The target was a DUF4258 domain-containing protein from unclassified Candidatus Saccharibacteria, possibly just one domain of it.

Target sequence: MKIVFSDHAAAQLKNRPRIKREMVLAAINAPDAATASYRNRTLYRKQFDGETLEVVTTTEDDKIIVVTEYFLEQT

Starting antibody Fv, numbered sequentially along each chain: VH: EVQLVQSGAEVKKPGESLRISCKGSGYTSPAYILEWVRQMPGKGLEWMGDIDNDNGEINYSPSFQGHVTISADKSISTAYLQWSSLKASDTAMYYCARFPIPASTNKYYWGQGTLVTVSS VL: DIVMTQTPLSLPVTPGEPASISCKSSQSLLNKEVNVSGLTWYLQKPGQSPQLLIYWASNRYSGVPDRFSGSGSGTDFTLKISRVEAEDVGVYYCQNQLSDYGTFGQGTKLEIK

This is the structural model for those sequences.
Amino acid sequence: MKIVFSDHAAAQLKNRPRIKREMVLAAINAPDAATASYRNRTLYRKQFDGETLEVVTTTEDDKIIVVTEYFLEQT
Amino acid sequence: EVQLVQSGAEVKKPGESLRISCKGSGYTSPAYILEWVRQMPGKGLEWMGDIDNDNGEINYSPSFQGHVTISADKSISTAYLQWSSLKASDTAMYYCARFPIPASTNKYYWGQGTLVTVSS
Amino acid sequence: DIVMTQTPLSLPVTPGEPASISCKSSQSLLNKEVNVSGLTWYLQKPGQSPQLLIYWASNRYSGVPDRFSGSGSGTDFTLKISRVEAEDVGVYYCQNQLSDYGTFGQGTKLEIK
């Protein structure tokens, strides 16, 4: 399944240099956890160096569209 | 603690404009959906629309499309609901609600409500 | 848009007895990627803001007594109260929170008879 970044998600990568495109792809392809969210979105989580990356996606046709990505606050 | 605090009650006349607000405080999730809900006196809850706080995308209920404007100012964690010309039928309680992403954290919040009264 | 239909609209119950409320959506609320349904239940007690009871069809919100349970998937959902207590009176709403339209059901008024 093809993974595409929305304009918003692509812009966020530029503004969030700790998040690499490869990390987003790894979170979607090999997540530690996945769950549903509002507006028919899916959330993928993966740990990197003790921090959890959350990637928000939606599905259109046969594509996964990255809506946004960010690190969660540690507990 | 996260709270949603809405602006105070309003008494207006038909034809006047109005903007009410919903401000979040405490922990702020990087991405959430904020909804506006109307409750007319003695009636049920009506979904008016929502806004994605991160990318600004807005959805309106067909019943409210063109009658209200939903907006937000991300810099102050505040969402708005606005009428350009109020009608007597706009008399209602208006709630904002926020559901954090991911929903599995099960922390959600409703504002206290803003009573809008539109009468001559 | 999605229509959410609740039954019954009025539910008089004797204290200590069970109660059941049905909610049906005109379209599936299933997120097929993770196999969960975006159906939420609320209780609005008299004079209060709505409070969350159940999220994702079957998960109890923090602090909600275990006498409340939700079930169902796709288009058909049920909220059950195993033993109704006086504090349970109010109006119960289901809401679709998965799609672009967050429509509420009409509400079910639960009363003590």
């Amino acid at each position: 399944m093809k993974i595409v970044f929305s304009d918003h998600a692509a812009a966020q990568l530029k503004n969030r240099p700790r998040i690499k495109r490869e990390m987003v792809l790894a979170a979607i392809n090999a997540p530690d956890a996945a769950t549903a969210s509002y507006r028919n979105r899916t959330l993928y989580r993966k740990q990197f160096d003790g921090e959890t990356l959350e990637v928000v996606t939606t599905t259109e046709d046969d594509k996964i569209i990255v809506v946004t990505e960010y690190f969660l606050e540690q507990t | 603690e996260v709270q949603l605090v809405q602006s105070g009650a309003e008494v207006k006349k038909p034809g006047e404009s109005l903007r009410i607000s919903c401000k979040g405080s405490g922990y702020t999730s990087p991405a959430y959906i904020l909804e506006w809900v109307r409750q007319m006196p003695g009636k049920g809850l009506e979904w008016m629309g929502d806004i994605d706080n991160d990318n600004g995308e807005i959805n309106y209920s067909p019943s409210f499309q063109g009658h209200v404007t939903i907006s937000a100012d991300k810099s102050i964690s505040t969402a708005y609901l606005q009428w350009s010309s109020l009608k007597a039928s706009d008399t209602a309680m208006y709630y904002c609600a926020r559901f954090p992403i991911p929903a599995s954290t099960n922390k959600y919040y409703w504002g206290q409500g803003t009573l809008v009264t539109v009468s001559s | 848009d999605i229509v959410m239909t609740q039954t019954p609209l009025s539910l008089p119950v004797t204290p200590g007895e069970p109660a059941s409320i049905s909610c049906k959506s005109s379209q599936s609320l299933l997120n097929k990627e993770v196999n969960v349904s975006g159906l939420t239940w609320y209780l609005q007690k008299p004079g209060q803001s709505p409070q969350l009871l159940i999220y994702w069809a079957s998960n109890r919100y923090s602090g909600v007594p275990d006498r409340f349970s939700g079930s169902g998937s796709g288009t058909d959902f049920t909220l059950k109260i195993s033993r109704v207590e006086a504090e349970d009176v109010g109006v119960y709403y289901c809401q679709n929170q998965l799609s672009d339209y967050g429509t509420f059901g009409q509400g079910t008024k639960l009363e003590i008879k």

All structures and binding outcomes here were computed predictions, and none came from an assay.

In round 1, light-chain N31L+V34T made the binder far less sticky toward the target in the model. Both positions sat in CDR-L1. N31 had rested against the target's A36 and hydrogen bonded to its T42 and the backbone of its R41, while V34 had covered the target's A34, T35 and A36. The variant could not be placed on the target reliably, so there were no new contacts to compare. Leucine cannot make side-chain hydrogen bonds and threonine is more polar than valine, so either swap could have contributed. The starting design remained the parent sequence.

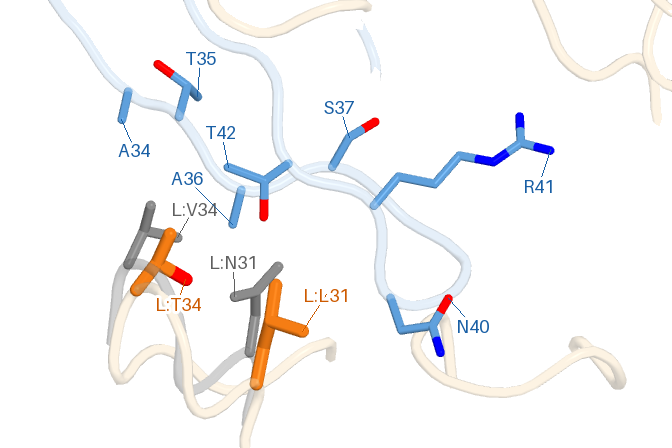
Light-chain N31L+V34T near the target's A34 to S37 and N40 to T42, with old side chains in gray, new ones in orange and target residues in blue. These views use one predicted model apiece and draw its polar contacts as dashes; the text counts only contacts that most of the models share.

Round 2 tried light-chain L98I+D100R in CDR-L3, and predicted affinity was essentially unaltered. Like the leucine, I98 leaned on the target's N40 and made backbone-to-backbone hydrogen bonds with its R39 and N40, bonds that need no particular side chain. Position 100 only grazed the target's R39 with either charge, which probably explained why the reversal mattered so little. Neither swap was kept.

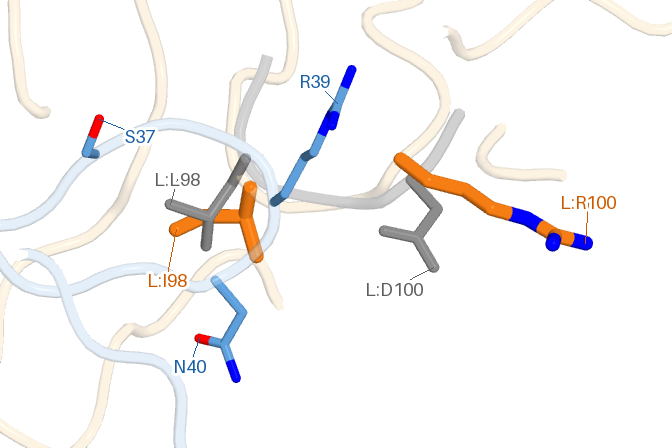
Light-chain L98I+D100R with the target's S37, R39 and N40.

In round 3, light-chain D100N alone was predicted to have no real effect on binding. The asparagine stayed at the fringe of the target's R39, as the aspartate had. Negative, positive and neutral residues had now all looked acceptable there, and the parent sequence stayed the same.

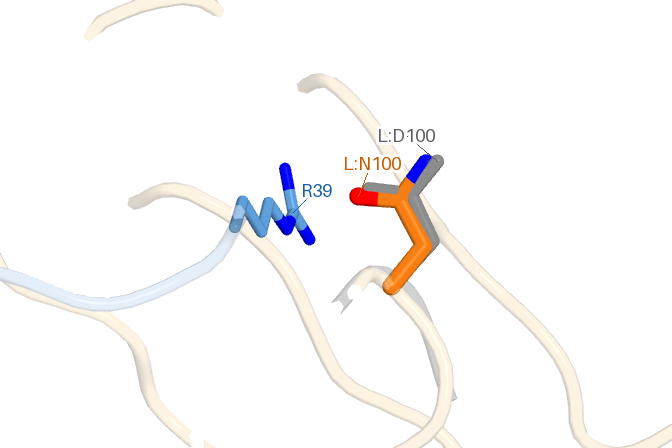
Light-chain D100N beside the target's R39.

In round 4, heavy-chain F99L+A103S with light-chain Q97N left the modelled binder about as sticky as before. Heavy-chain L99 in CDR-H3 kept the phenylalanine's contact with the target's Y38 and added a backbone hydrogen bond to it. Light-chain N97 also stayed against that ring, and heavy-chain 103 had no lasting contact either way. Elsewhere, light-chain E33 gained a hydrogen bond to the target's T59, but heavy-chain K74 came near the target's like-charged R16. These effects may have cancelled, and the swaps were dropped.

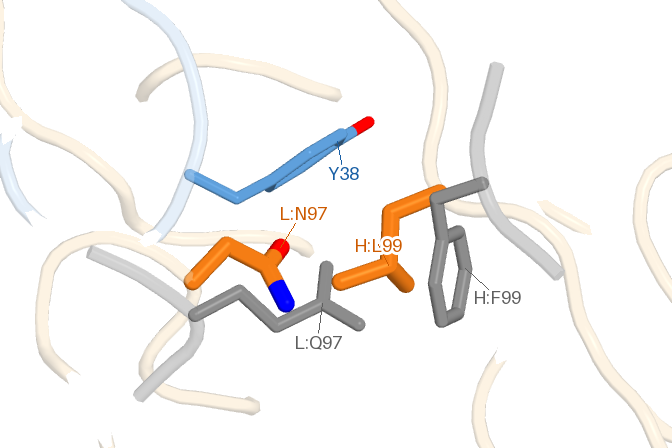
Light-chain Q97N and heavy-chain F99L around the target's Y38.

Round 5 tested light-chain G38L in CDR-L1, and predicted affinity stayed in the same class. The glycine had made no stable contact, whereas the leucine reached the target's A36 and S37. However, light-chain W56 lost its own contact with that serine. The new bulk seemed to take over surface that was already covered, and it was not carried forward.

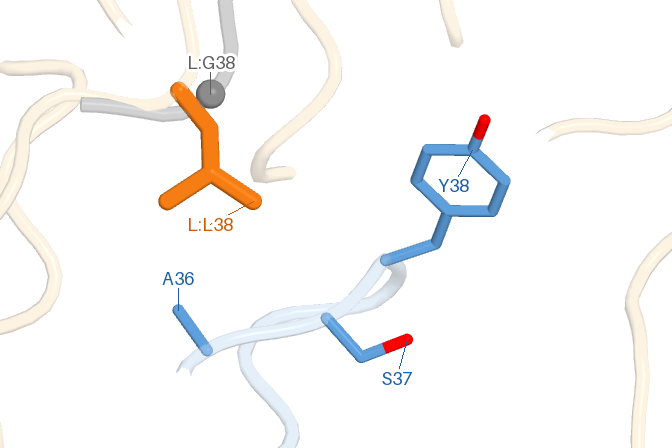
Light-chain G38L with the target's A36, S37 and Y38.

In round 6, heavy-chain A31L with light-chain D100N was predicted to improve binding. Position 31 in CDR-H1 lay against the target's Y70 before and after, but leucine offered more nonpolar surface to the ring. Light-chain N100 still just brushed the target's R39. Since D100N alone had done little on this same parent sequence, A31L was the likelier source of the gain.

The rest of the heavy chain adjusted too. Y27 gained a hydrogen bond to the target's E73, and I101 met the target's V56 and made a backbone hydrogen bond to its S37. Meanwhile, P30 left the target's Y70 and I33 left its Y38. Both swaps entered the parent sequence.

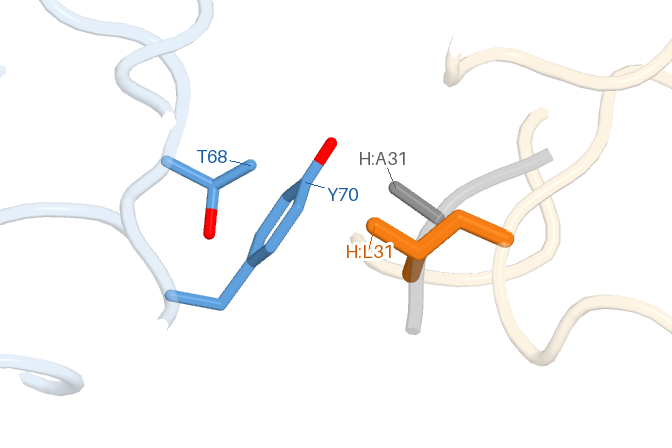
Heavy-chain A31L with the target's T68 and Y70.

In round 7, heavy-chain I51V with light-chain N31R+V34D made the binder less sticky in the model. Light-chain R31 reproduced the asparagine's contacts with the target's A36, R41 and T42. Light-chain D34, though, gave up the target's A34 and T35 and hardly reached its A36. Heavy-chain 51 in CDR-H2 lost a marginal contact with the target's R39, and heavy-chain D50 and E57 lost backbone hydrogen bonds to that arginine. Putting a charge on a largely nonpolar patch made V34D the natural suspect, although it was never isolated. All three swaps were discarded.

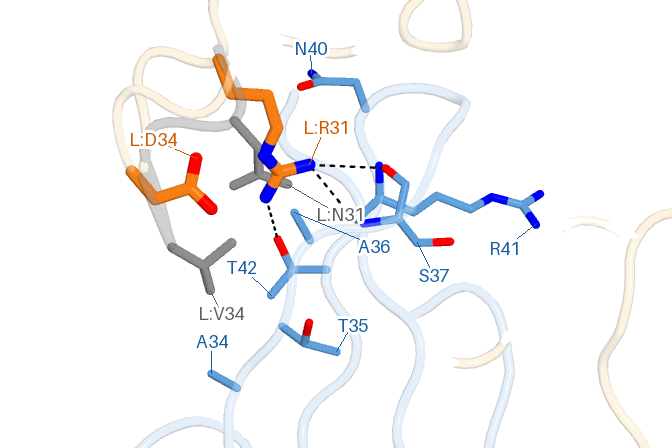
Light-chain N31R+V34D near the target's A34 to S37 and N40 to T42.

Round 8 combined heavy-chain F99T with light-chain V34T+L98I, and predicted affinity was compromised. Heavy-chain T99 no longer held the target's Y38, and nearby I101 lost its backbone hydrogen bond to the target's S37. Light-chain T34 retained the valine's contacts, while light-chain I98 kept its backbone bond to the target's N40 but lost the one to R39. Threonine may have been too small for heavy-chain 99. Still, V34T had now appeared in two weaker variants, so it could not be cleared. The parent sequence was unchanged.

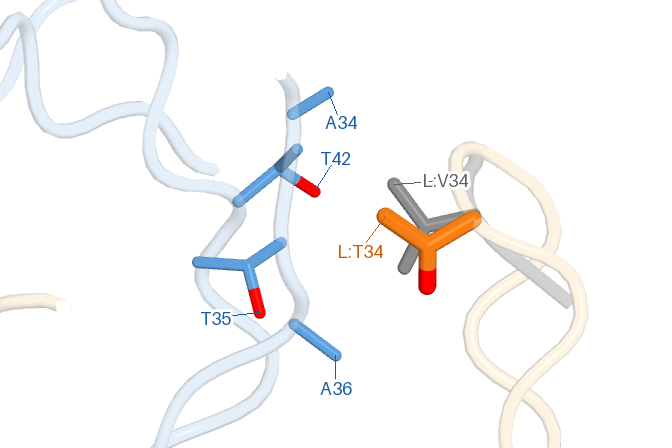
Light-chain V34T with the target's A34, T35, A36 and T42.

In round 9, heavy-chain F99W was predicted to have little effect on binding. Tryptophan sat against the target's Y38 as phenylalanine had, while heavy-chain Y27 lost its hydrogen bond to the target's E73. Taken with the earlier leucine, this suggested that a sizeable hydrophobic side chain was enough here and a bigger ring added nothing. Phenylalanine stayed.

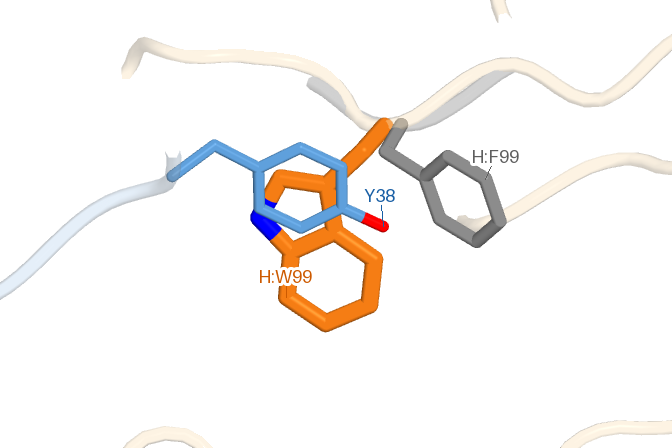
Heavy-chain F99W against the target's Y38.

In round 10, heavy-chain D52I+N55Y+F99D rendered the modelled binder less sticky. In CDR-H2, I52 traded the aspartate's salt bridge with the target's R41 for contact with its Y38, and Y55 lay against the target's H8 as the asparagine had. D99 scarcely reached the target's Y38. Heavy-chain E57 picked up a salt bridge to the target's R41 but lost its backbone bond to R39. Removing a charge partner and replacing a hydrophobic contact with an acid were both plausible costs, and this round could not separate them. None of the swaps was kept.

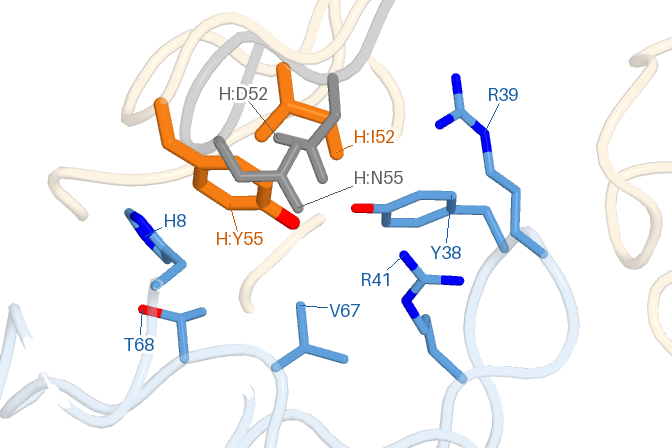
Heavy-chain N55Y+D52I with the target's H8, Y38, R39, R41, V67 and T68.

Round 11 tried light-chain Q97N by itself, and predicted affinity was about the same. The shorter amide still reached the target's Y38. In the heavy chain, N59 gained contact with the target's R39, while Y27 lost its bond to the target's E73 and D54 no longer pressed against its H8. Either amide seemed adequate, and glutamine remained.

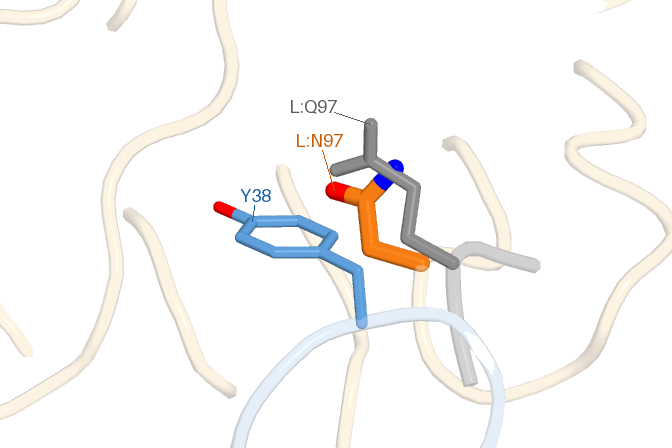
Light-chain Q97N beside the target's Y38.

In round 12, heavy-chain Y108L in CDR-H3 was predicted to strengthen binding. The tyrosine had both touched and hydrogen bonded to the target's Y38, whereas the leucine had no consistent target contact, so the local contacts did not explain the gain. Elsewhere, heavy-chain E35 and E57 formed salt bridges with the target's R39 and R41 respectively, and light-chain Q97 made a backbone-to-backbone bond with that R39. Heavy-chain D50 and E57 lost their backbone bonds to it. Removing the bulky ring may have let the target's arginine-bearing stretch settle differently. Y108L joined the parent sequence.

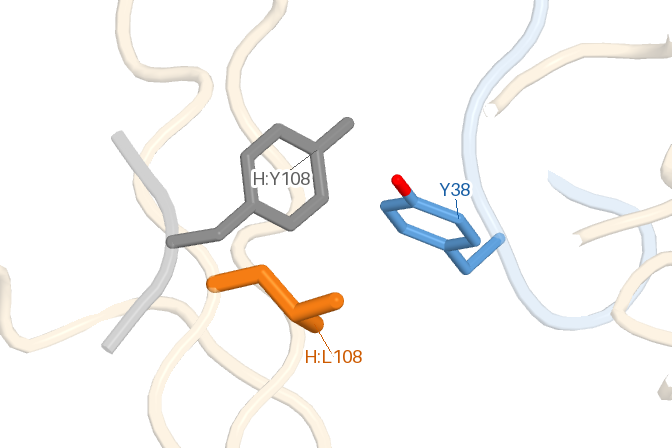
Heavy-chain Y108L near the target's Y38.

In round 13, heavy-chain D54Y in CDR-H2 left the binder less sticky in the prediction. The aspartate had touched and hydrogen bonded to the target's H8. Tyrosine did the same, added hydrogen bonds to the target's Q12 and T68, and lay against that threonine. However, heavy-chain N55 lost the target's H8, and the salt bridges from heavy-chain E35 and E57 disappeared. The larger, uncharged residue apparently gained local contacts at the expense of better ones nearby, and it was dropped.

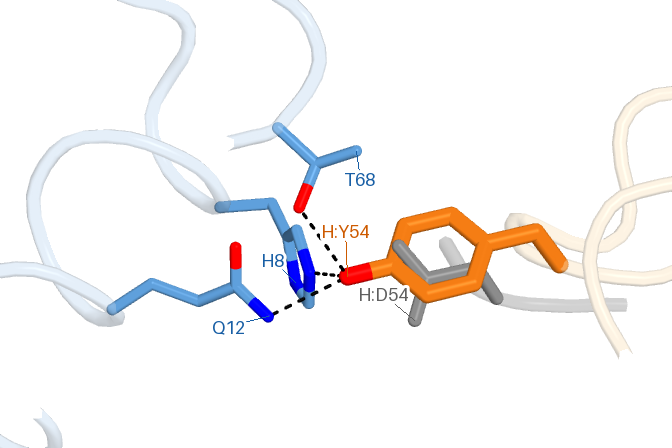
Heavy-chain D54Y with the target's H8, Q12 and T68.

Round 14 tested light-chain S99T in CDR-L3, and predicted affinity was effectively unaltered. Both residues only skimmed the target's R39, so the extra methyl group probably had little to do. A new contact between heavy-chain A103 and the target's T35 brought no evident benefit, and serine stayed.

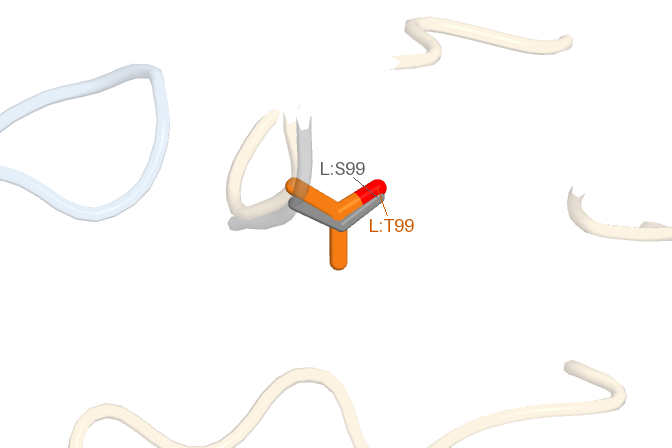
Light-chain S99T, with no target residue near enough to be drawn.

In round 15, heavy-chain P30N+T105D+L108I was predicted to improve binding. Positions 30 and 105 had no stable target contact before or after, but I108 reached the target's Y38, which the leucine had not. Heavy-chain E57 regained its backbone bond to the target's R39, and heavy-chain N59 also hydrogen bonded to it. That arginine lost its salt bridge with heavy-chain E35 and its backbone bond with light-chain L98. Isoleucine's fit against the ring was a plausible reason for the gain, but the other swaps could have altered loop shape, so none earned sole credit. All three were kept.

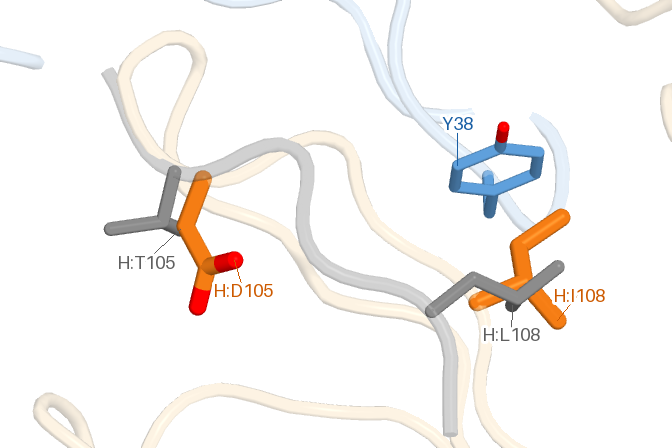
Heavy-chain L108I+T105D with the target's Y38.

That variant was the best overall, carrying heavy-chain P30N+A31L+T105D+Y108I and light-chain D100N. It was predicted to bind far better than the starting design, with a confidently modelled interface.

Final sequence: VH: EVQLVQSGAEVKKPGESLRISCKGSGYTSNLYILEWVRQMPGKGLEWMGDIDNDNGEINYSPSFQGHVTISADKSISTAYLQWSSLKASDTAMYYCARFPIPASDNKIYWGQGTLVTVSS VL: DIVMTQTPLSLPVTPGEPASISCKSSQSLLNKEVNVSGLTWYLQKPGQSPQLLIYWASNRYSGVPDRFSGSGSGTDFTLKISRVEAEDVGVYYCQNQLSNYGTFGQGTKLEIK

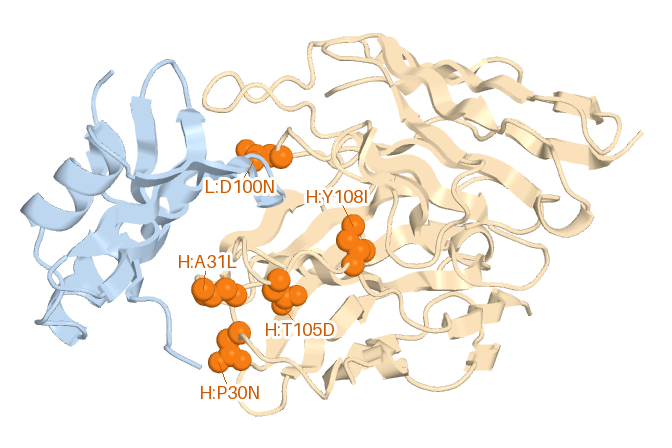
The whole final complex, with the target in pale blue, the binder in pale orange and side chains that differ from the start as orange spheres.

Overall, the predictions favored a binder that gripped the target from A34 to T42 while also covering its H8 and Y70. The target's tyrosines suited hydrophobic partners: leucine at heavy-chain 31 for Y70, and phenylalanine or another sizeable nonpolar residue at heavy-chain 99 for Y38, with aliphatic isoleucine rather than tyrosine at heavy-chain 108. The target's R39 and R41 were met by aspartates at heavy-chain 50 and 52, supported by hydrogen bonds to R39 from heavy-chain E57 and N59. Its H8 was better served by aspartate than by tyrosine at heavy-chain 54.

On the light chain, the predictions favored keeping a hydrogen-bonding residue at 31 for the target's R41 and T42, and valine at 34 and tryptophan at 56 over the surface around its A36. The backbone of light-chain 97 and 98 paired with the target's R39 and N40, while light-chain 99 and 100 tolerated the swaps tried.

The changes to avoid were bulk at heavy-chain 54 and, less certainly because they came only in combinations, small polar residues at heavy-chain 99, loss of the acid at heavy-chain 52, leucine at light-chain 31 and polar residues at light-chain 34. Extra contact at one position was favored only when the rest of the modelled interface held up around it.